# Mutating a nanobody against a cyanobacterial phosphopantetheine-binding protein

The target was a phosphopantetheine-binding protein from Cyanobacteriota: MTFSTTQNPTVTSPVEAIQTWLVKQLADVLSLDPTTVDVTQPLTRYGLDSIDAVTLVADLEDWLDLELPSTLFWDYPTIAKASTYLVNEFEVSIDPKDL

The starting binder was a 126-residue nanobody (VHH): EVQLLESGGGLVQPGGSLRLSCAASGFTLSKYIMSWVRQAPGKGPEWVSGISRRRGRTYYADSVQGRFTISRDNSKNTLYLQMNSLRAEDTAVYYCARLPRNAGISKIKSGDFDSRGQGTLVTVSS

Predicted complex (target, then binder):
């Protein structure tokens, strides 16, 4: 009996790639364990203040080479919502090797 | 192959100036956060200055703020560090370092780079 299940572990959707990156940055800024970050929870649940949020937008602009409103996380207050917005609004392409 | 080649070091008197260059090959410099790091004899590495990706925002350690200027020429794929008002305590080997592609600006000082050059020696002595 022969069968194989092939799953390419490096295939990541643009939404998942942005979510993974944002989880890492949030965890770094707030000294959290990244595995404890729930992408569906409001960023304020983790203690992200307005200065940190604006800084995170600037970092995201730098990483993706986009122009974003500094109030992004006001309109999209979770990692999941922000990531989905970015992909839908922009043609974001992320090389899996960049994660 | 990623390569970073520093040059421009030398012997200079206190109060003097030097300009360091870092020629990058194998990658586009403006797609990465880049840093200058120095290591004085008998000391650990010390972050000196950094520059963000294409937007080119610049950052400096307190010890060099106002004296050093990081810049970049994307057409030459070259990073620079202009060092003015040099002091004896600036004596070190200076390294150009590339941060990982997924790095955020919040970690610019962390010393978590994925590539660096072999360094160029700056000696400030009377």
């Amino acid at each position: 009996m022969t069968f194989s299940t092939t799953q390419n572990p490096t295939v990541t959707s643009p939404v998942e790639a942005i979510q993974t990156w944002l989880v890492k940055q949030l965890a770094d800024v707030l000294s959290l364990d990244p595995t404890t970050v729930d992408v569906t929870q409001p960023l304020t649940r983790y203690g992200l203040d307005s200065i940190d949020a604006v800084t995170l937008v600037a970092d995201l602009e730098d990483w993706l080479d986009l122009e974003l409103p500094s109030t992004l996380f006001w309109d999209y207050p979770t990692i999941a919502k922000a990531s989905t917005y970015l992909v839908n609004e922009f043609e974001v392409s992320i090389d899996p090797k960049d994660l | 192959e990623v390569q970073l080649l520093e040059s421009g070091g030398g012997l200079v008197q206190p109060g003097g100036s030097l300009r360091l260059s870092c020629a990058a090959s194998g990658f586009t410099l403006s797609k990465y956060i880049m840093s200058w790091v120095r290591q004085a004899p008998g000391k650990g590495p010390e972050w000196v200055s950094g520059i963000s990706r294409r937007r080119g925002r610049t950052y400096y350690a307190d010890s060099v703020q106002g004296r050093f200027t990081i810049s970049r020429d994307n057409s030459k794929n070259t990073l620079y560090l202009q060092m003015n008002s040099l002091r004896a305590e600036d004596t070190a080997v200076y390294y150009c370092a590339r941060l990982p592609r997924n790095a955020g600006i919040s970690k610019i000082k962390s010393g978590d780079f994925d590539s660096r050059g072999q360094g160029t020696l700056v000696t400030v002595s009377s």

The site was a largely helical, acidic face of the target. The nanobody's CDR2 loop met target Glu61, Asp62, Trp63 and Asp65, while CDR3 reached target Trp21, Gln25, Asp28, Asp59 and Asp98. Numbering here is sequential along each chain and follows no antibody scheme.

Every structure and binding outcome below came from computation, not experiment. At each step, a script made a mutation in the template, meaning the best design so far.

## Step 1: R54F

In mutant R54F, predicted target binding was greatly diminished. Arg54 in CDR2 had formed a salt bridge with target Asp65, and with phenylalanine there the complex could not be modelled reliably. A wholly nonpolar ring was probably a poor neighbour for that carboxylate.

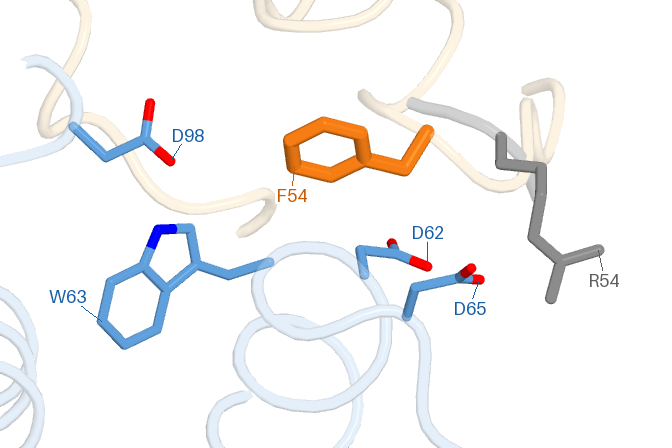
R54F, with the old side chain in gray, the new one in orange, and target Asp62, Trp63, Asp65 and Asp98 in blue. The close-ups each come from a single predicted structure, whose polar contacts are dashed; the discussion ignores those that don't recur across predictions.

## Step 2: G104T

Swapping in G104T left the nanobody a weaker predicted binder. Gly104 in CDR3 had hydrogen-bonded through its backbone to target Gln25, whereas the variant's placement was uncertain. A branched side chain may have crowded this close approach or restricted the loop's shape.

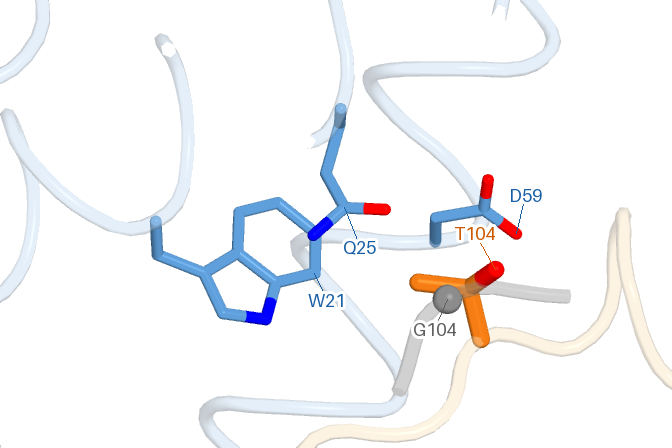
G104T beside target Trp21, Gln25 and Asp59.

## Step 3: S52R

The S52R variant looked like a far worse binder than the template in the prediction. Ser52 in CDR2 had made a hydrogen bond to target Asp62, and no dependable pose emerged with arginine. Positive charge might seem suited to an acidic patch, but the space probably accommodated only a short side chain.

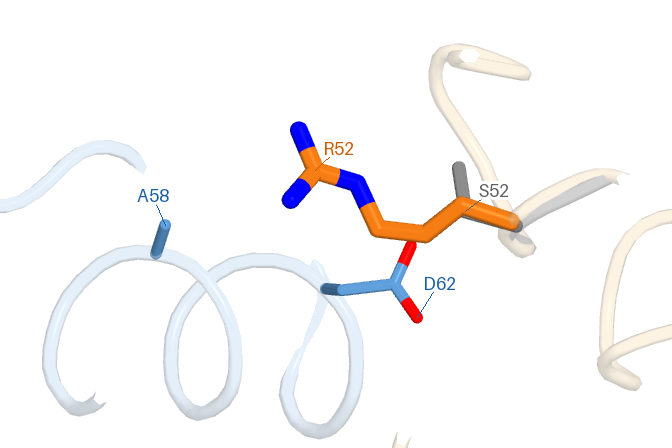
S52R laid onto the template's pose, near target Ala58 and Asp62.

## Step 4: R55Y

Once R55Y was made, the binder was predicted to grip the target much more loosely than the template did. Arg55 in CDR2 had rested against target Glu61 in a salt bridge. The variant could not be placed with confidence, but tyrosine carries no positive charge, so losing that pairing was a plausible cause.

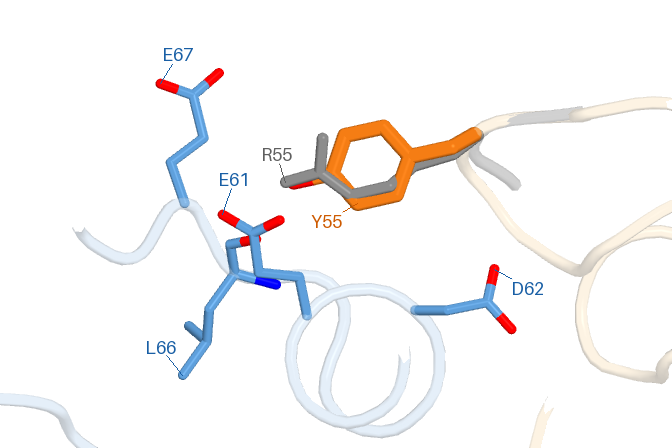
R55Y overlaid on the template's pose, with target Glu61, Asp62, Leu66 and Glu67.

## Step 5: R54H

When introduced into the binder, R54H improved predicted binding. His54 gave up arginine's salt bridge to target Asp65 but stayed in contact with that residue, and its backbone gained a hydrogen bond to target Asp62.

The salt bridge was evidently dispensable. Unlike phenylalanine, histidine offers a compact ring with polar nitrogens, which may have suited the acidic surroundings while letting the backbone settle against the target. This variant became the template.

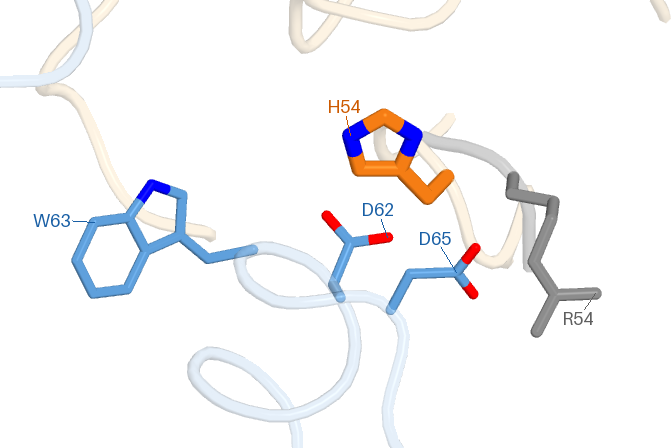
R54H next to target Asp62, Trp63 and Asp65.

## Step 6: R53Y

The predicted affinity of the R53Y variant came out far behind that of the new template. Arg53 in CDR2 had lain against target Asp62, holding it through a salt bridge and a backbone hydrogen bond. Tyrosine gave no trustworthy complex, suggesting that a rigid, neutral ring could not stand in for arginine's charged tip.

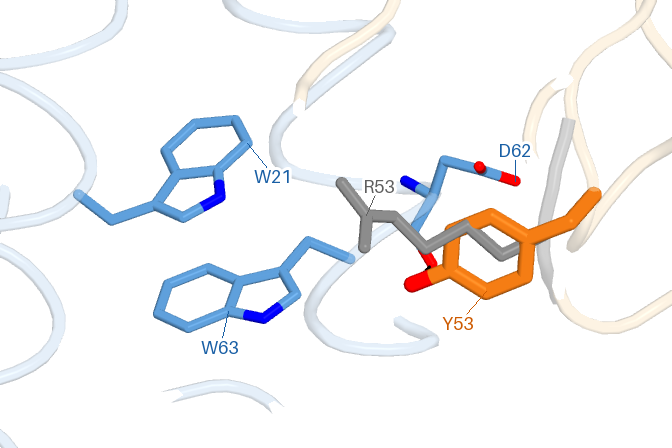
R53Y with target Trp21, Asp62 and Trp63.

## Step 7: G104N

Mutant G104N showed sharply diminished binding in the calculation. The model was too uncertain to say whether the backbone bond from binder Gly104 to target Gln25 survived. Asparagine tolerates many of glycine's unusual backbone angles, so this result pointed toward side-chain bulk as the trouble.

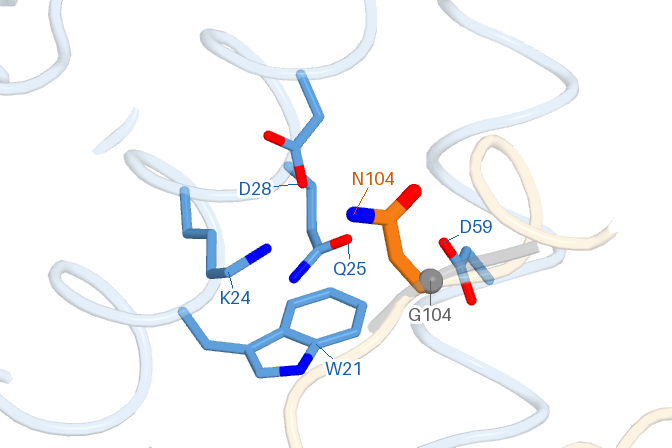
G104N placed on the template's pose, among target Trp21, Lys24, Gln25, Asp28 and Asp59.

## Step 8: S52N

With S52N swapped in, the nanobody ended up a much weaker predicted binder. Asparagine could in principle have replaced serine's hydrogen bond to target Asp62, yet the variant found no convincing binding position. The small size and short reach of the hydroxyl seemed to matter more than polarity alone.

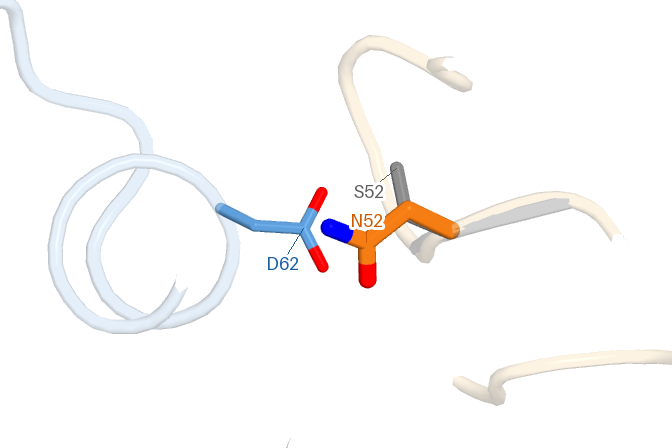
S52N superimposed on the template's pose, beside target Asp62.

## Step 9: N102E

As modelled, the N102E variant looked like a far poorer binder than the template. Asn102 in CDR3 had touched target Lys24 and Leu99, with a backbone hydrogen bond to target Gln25. Glutamate left the binding mode unresolved. Although it might have paired with the lysine, repulsion from the generally acidic site may have outweighed any such benefit.

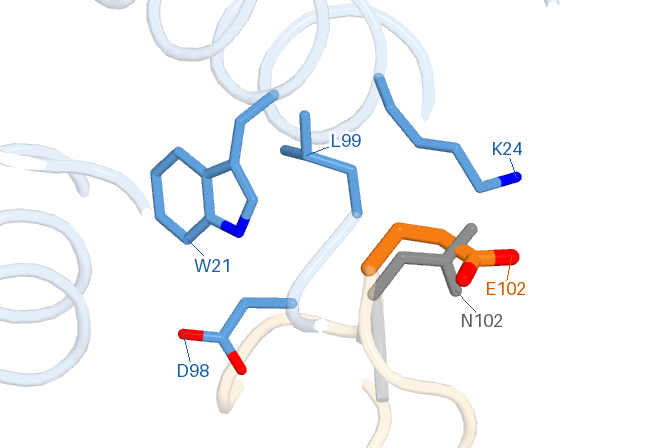
N102E near target Trp21, Lys24, Asp98 and Leu99.

## Step 10: I105F

Once I105F was in place, the binder was expected to grip the target far more tightly than the template did. Ile105 in CDR3 had contacted target Asp59 and hydrogen-bonded to it through the backbone. Phe105 kept both interactions and extended across target Ala58 and Asp62. Elsewhere, binder Arg53 gained a hydrogen bond to the backbone of target Asp59, while binder Asn102 lost touch with target Lys24.

The flat ring probably covered the helix surface better, and may have helped seat CDR2 as well. The template now carried R54H+I105F.

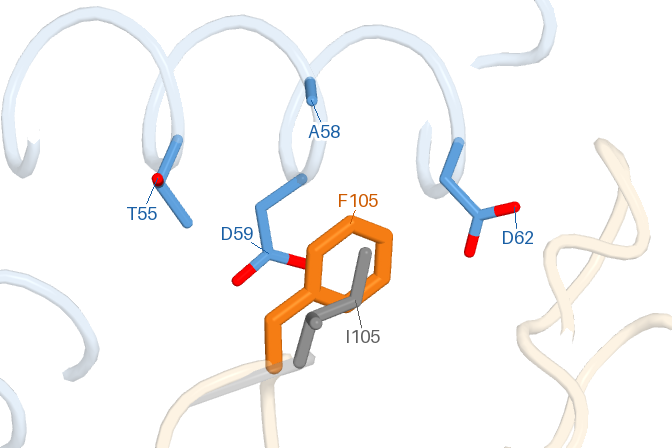
I105F alongside target Thr55, Ala58, Asp59 and Asp62.

## Step 11: H54F

Introduced into this template, H54F severely impaired predicted binding. Binder His54 had leaned on target Asp65 and made a backbone hydrogen bond to target Asp62, while phenylalanine again yielded no reliable pose. The comparison suggested that histidine's polarity or smaller size, rather than aromaticity alone, made it useful.

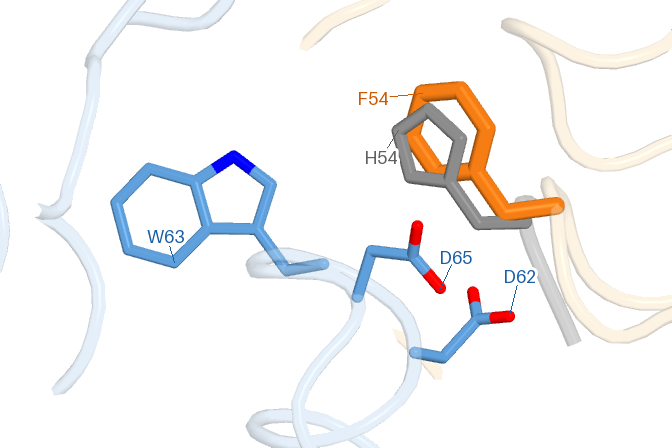
H54F with target Asp62, Trp63 and Asp65.

## Step 12: R53K

Set against the template, the computed affinity of R53K fell far behind. Binder Arg53 had formed salt bridges with target Asp59 and Asp62, bonded to the backbone of the former and touched target Trp63. Lysine kept the charge, but its complex was poorly defined. That network probably depended on arginine's broad guanidinium group, which donates hydrogen bonds in several directions.

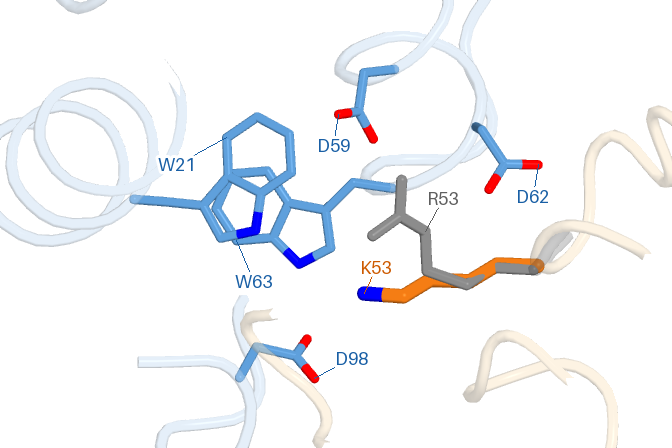
R53K laid onto the template's pose, with target Trp21, Asp59, Asp62, Trp63 and Asp98.

## Step 13: G104Y

For mutant G104Y, modelled target binding was heavily diminished. Tyr104 lost glycine's backbone bond to target Gln25, but lay against target Trp21, Lys24 and Gln25 and hydrogen-bonded to the tryptophan's backbone. Binder Ser106 also gained hydrogen bonds to target Gln25 and Asp59.

In CDR2, however, Ser52 lost its bond to target Asp62, and Arg53 lost both its salt bridge and its hydrogen bond to target Asp59. Making room for the ring apparently cost more than the new contacts returned.

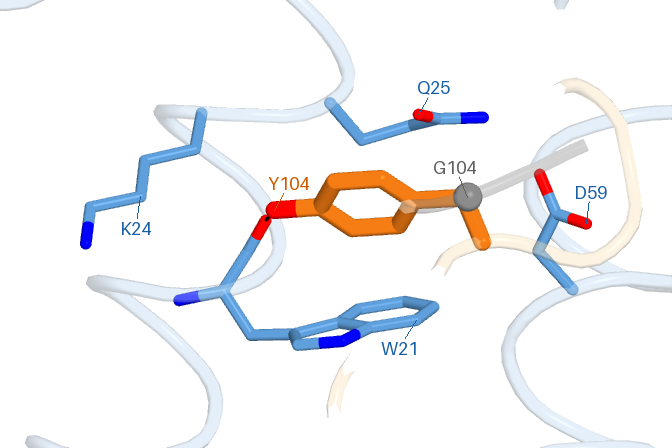
G104Y among target Trp21, Lys24, Gln25 and Asp59.

## Step 14: R53L

Swapping in R53L produced a much weaker predicted binder. Leucine's side chain could supply none of arginine's salt bridges to target Asp59 and Asp62, and the variant had no credible docked position. Any hydrophobic contact with target Trp63 was presumably too little to compensate.

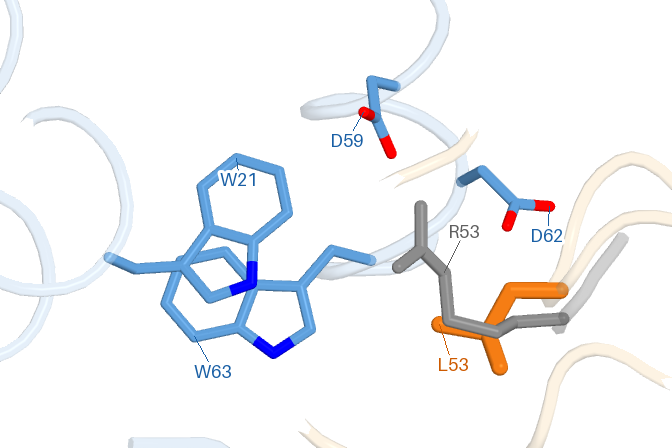
R53L overlaid on the template's pose, near target Trp21, Asp59, Asp62 and Trp63.

## Step 15: F105R

The F105R variant looked, by prediction, like a far worse binder than the template. Binder Phe105 had covered target Ala58, Asp59 and Asp62, whereas arginine's contacts could not be established. Despite the nearby acids, this position seemed to reward a fitted nonpolar surface over a complementary charge.

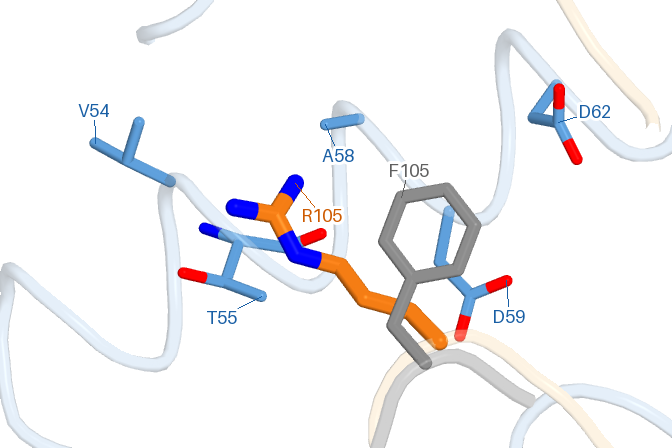
F105R set on the template's pose, beside target Val54, Thr55, Ala58, Asp59 and Asp62.

## Step 16: N102S

After N102S, the binder was predicted to hold the target about as tightly as the template did. Ser102 kept the backbone hydrogen bond to target Gln25 and added contact with target Lys24. Binder His54's backbone bond now went to the backbone of target Asp62, while binder Arg101 lost its salt bridge to target Asp95 and its contact with target Lys97.

These shifts may have balanced out, with either small, neutral side chain supporting the backbone interaction. The template kept Asn102.

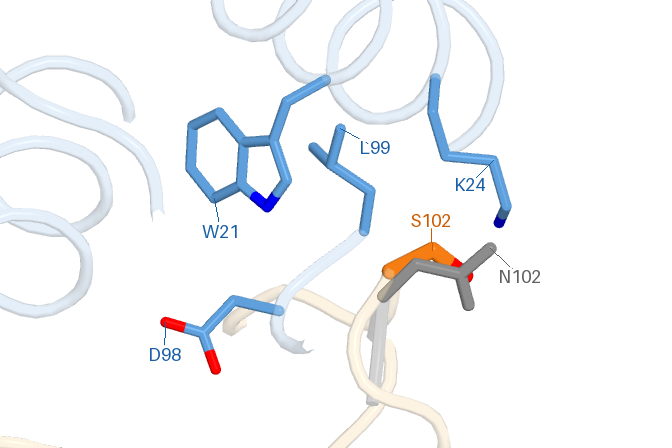
N102S near target Trp21, Lys24, Asp98 and Leu99.

## Step 17: S106T

When introduced into CDR3, S106T strongly impaired computed binding. Serine and threonine both sat against target Val29, and the only other change was that binder Asn102 gained contact with target Lys24. The contacts did not explain so large a drop.

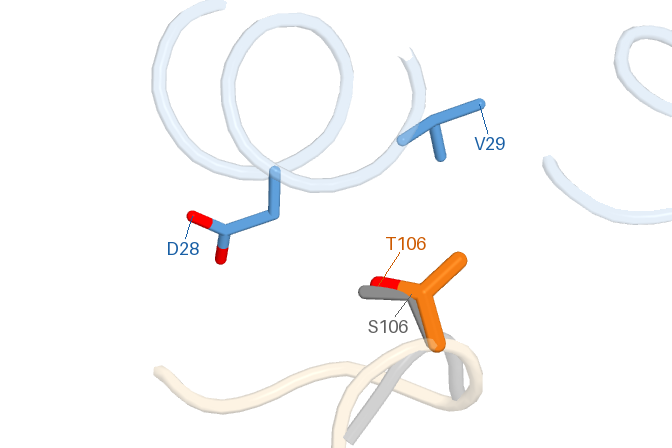
S106T beside target Asp28 and Val29.

## Step 18: R101K

The modelled affinity of the R101K variant trailed the template's by a wide margin. Arg101 in CDR3 had formed salt bridges with target Asp95 and Asp98 while lying along target Lys97. No well-defined complex emerged with lysine, whose shorter side chain and compact charged tip may have been unable to span those acids.

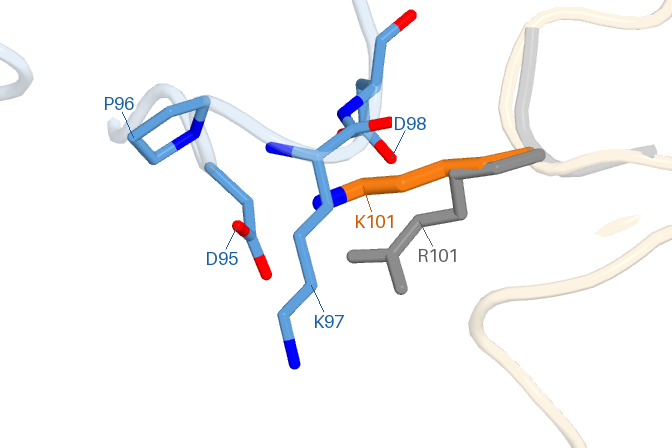
R101K superimposed on the template's pose, with target Asp95, Pro96, Lys97 and Asp98.

## Step 19: F105W

Mutant F105W had greatly diminished predicted binding. Trp105 retained the contact and backbone hydrogen bond with target Asp59 but no longer covered target Ala58 or Asp62. Binder Arg53 lost its bond to the backbone of target Asp59 and its contact with target Trp63, although binder Asn102 picked up target Lys24. The larger indole probably fitted the helix poorly and disturbed CDR2.

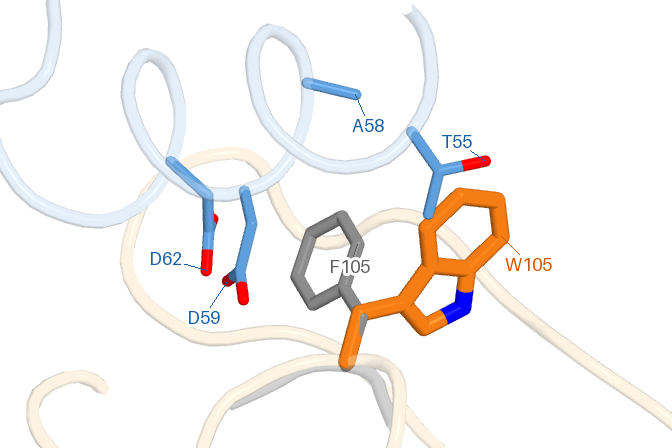
F105W alongside target Thr55, Ala58, Asp59 and Asp62.

## The resulting design

The best design was R54H+I105F, with far better predicted binding than the starting nanobody: EVQLLESGGGLVQPGGSLRLSCAASGFTLSKYIMSWVRQAPGKGPEWVSGISRHRGRTYYADSVQGRFTISRDNSKNTLYLQMNSLRAEDTAVYYCARLPRNAGFSKIKSGDFDSRGQGTLVTVSS

Its interface was modelled with confidence. Binder Arg55, originally paired with target Glu61, now formed a salt bridge with target Asp65 and also engaged target Asp62 and the backbone of target Leu66. Lys31 in CDR1 paired with target Asp95, though no mutation tested its contribution.

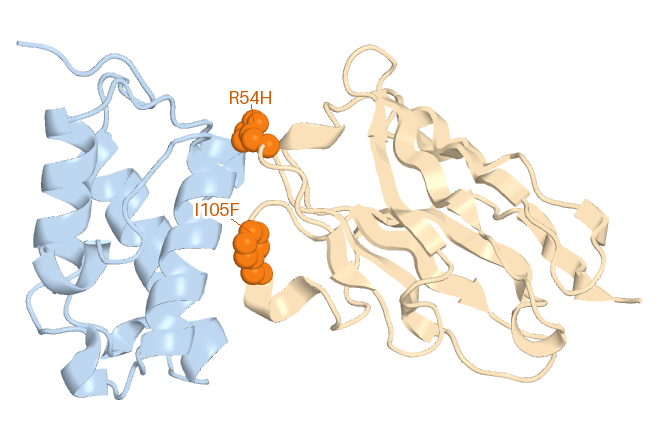
The whole final complex, with the target in pale blue, the binder in pale orange and the side chains changed by R54H+I105F as orange spheres.

## What this target wants from a binder

The predictions favored a closely fitted polar network around target Asp59, Asp62 and Asp65. On the binder, that meant a small hydroxyl at Ser52, arginines at 53 and 55, and a compact polar ring at His54. Binder Arg101 provided another anchor at target Asp95 and Asp98. Charge alone appeared insufficient, since lysine could replace neither Arg53 nor Arg101.

Elsewhere in CDR3, the models favored phenylalanine at 105, lying across the target helix, over isoleucine, tryptophan or arginine. They preferred glycine at 104 and accepted asparagine or serine at 102, with both positions meeting target Gln25 through the backbone. Serine was preferred to threonine at 106, for reasons that remained unclear.

The predictions argued against added bulk at binder positions 52 and 104, neutral replacements for Arg53 or Arg55, phenylalanine at 54 and glutamate at 102. Broader CDR3 contact was favored when it left the CDR2 network intact.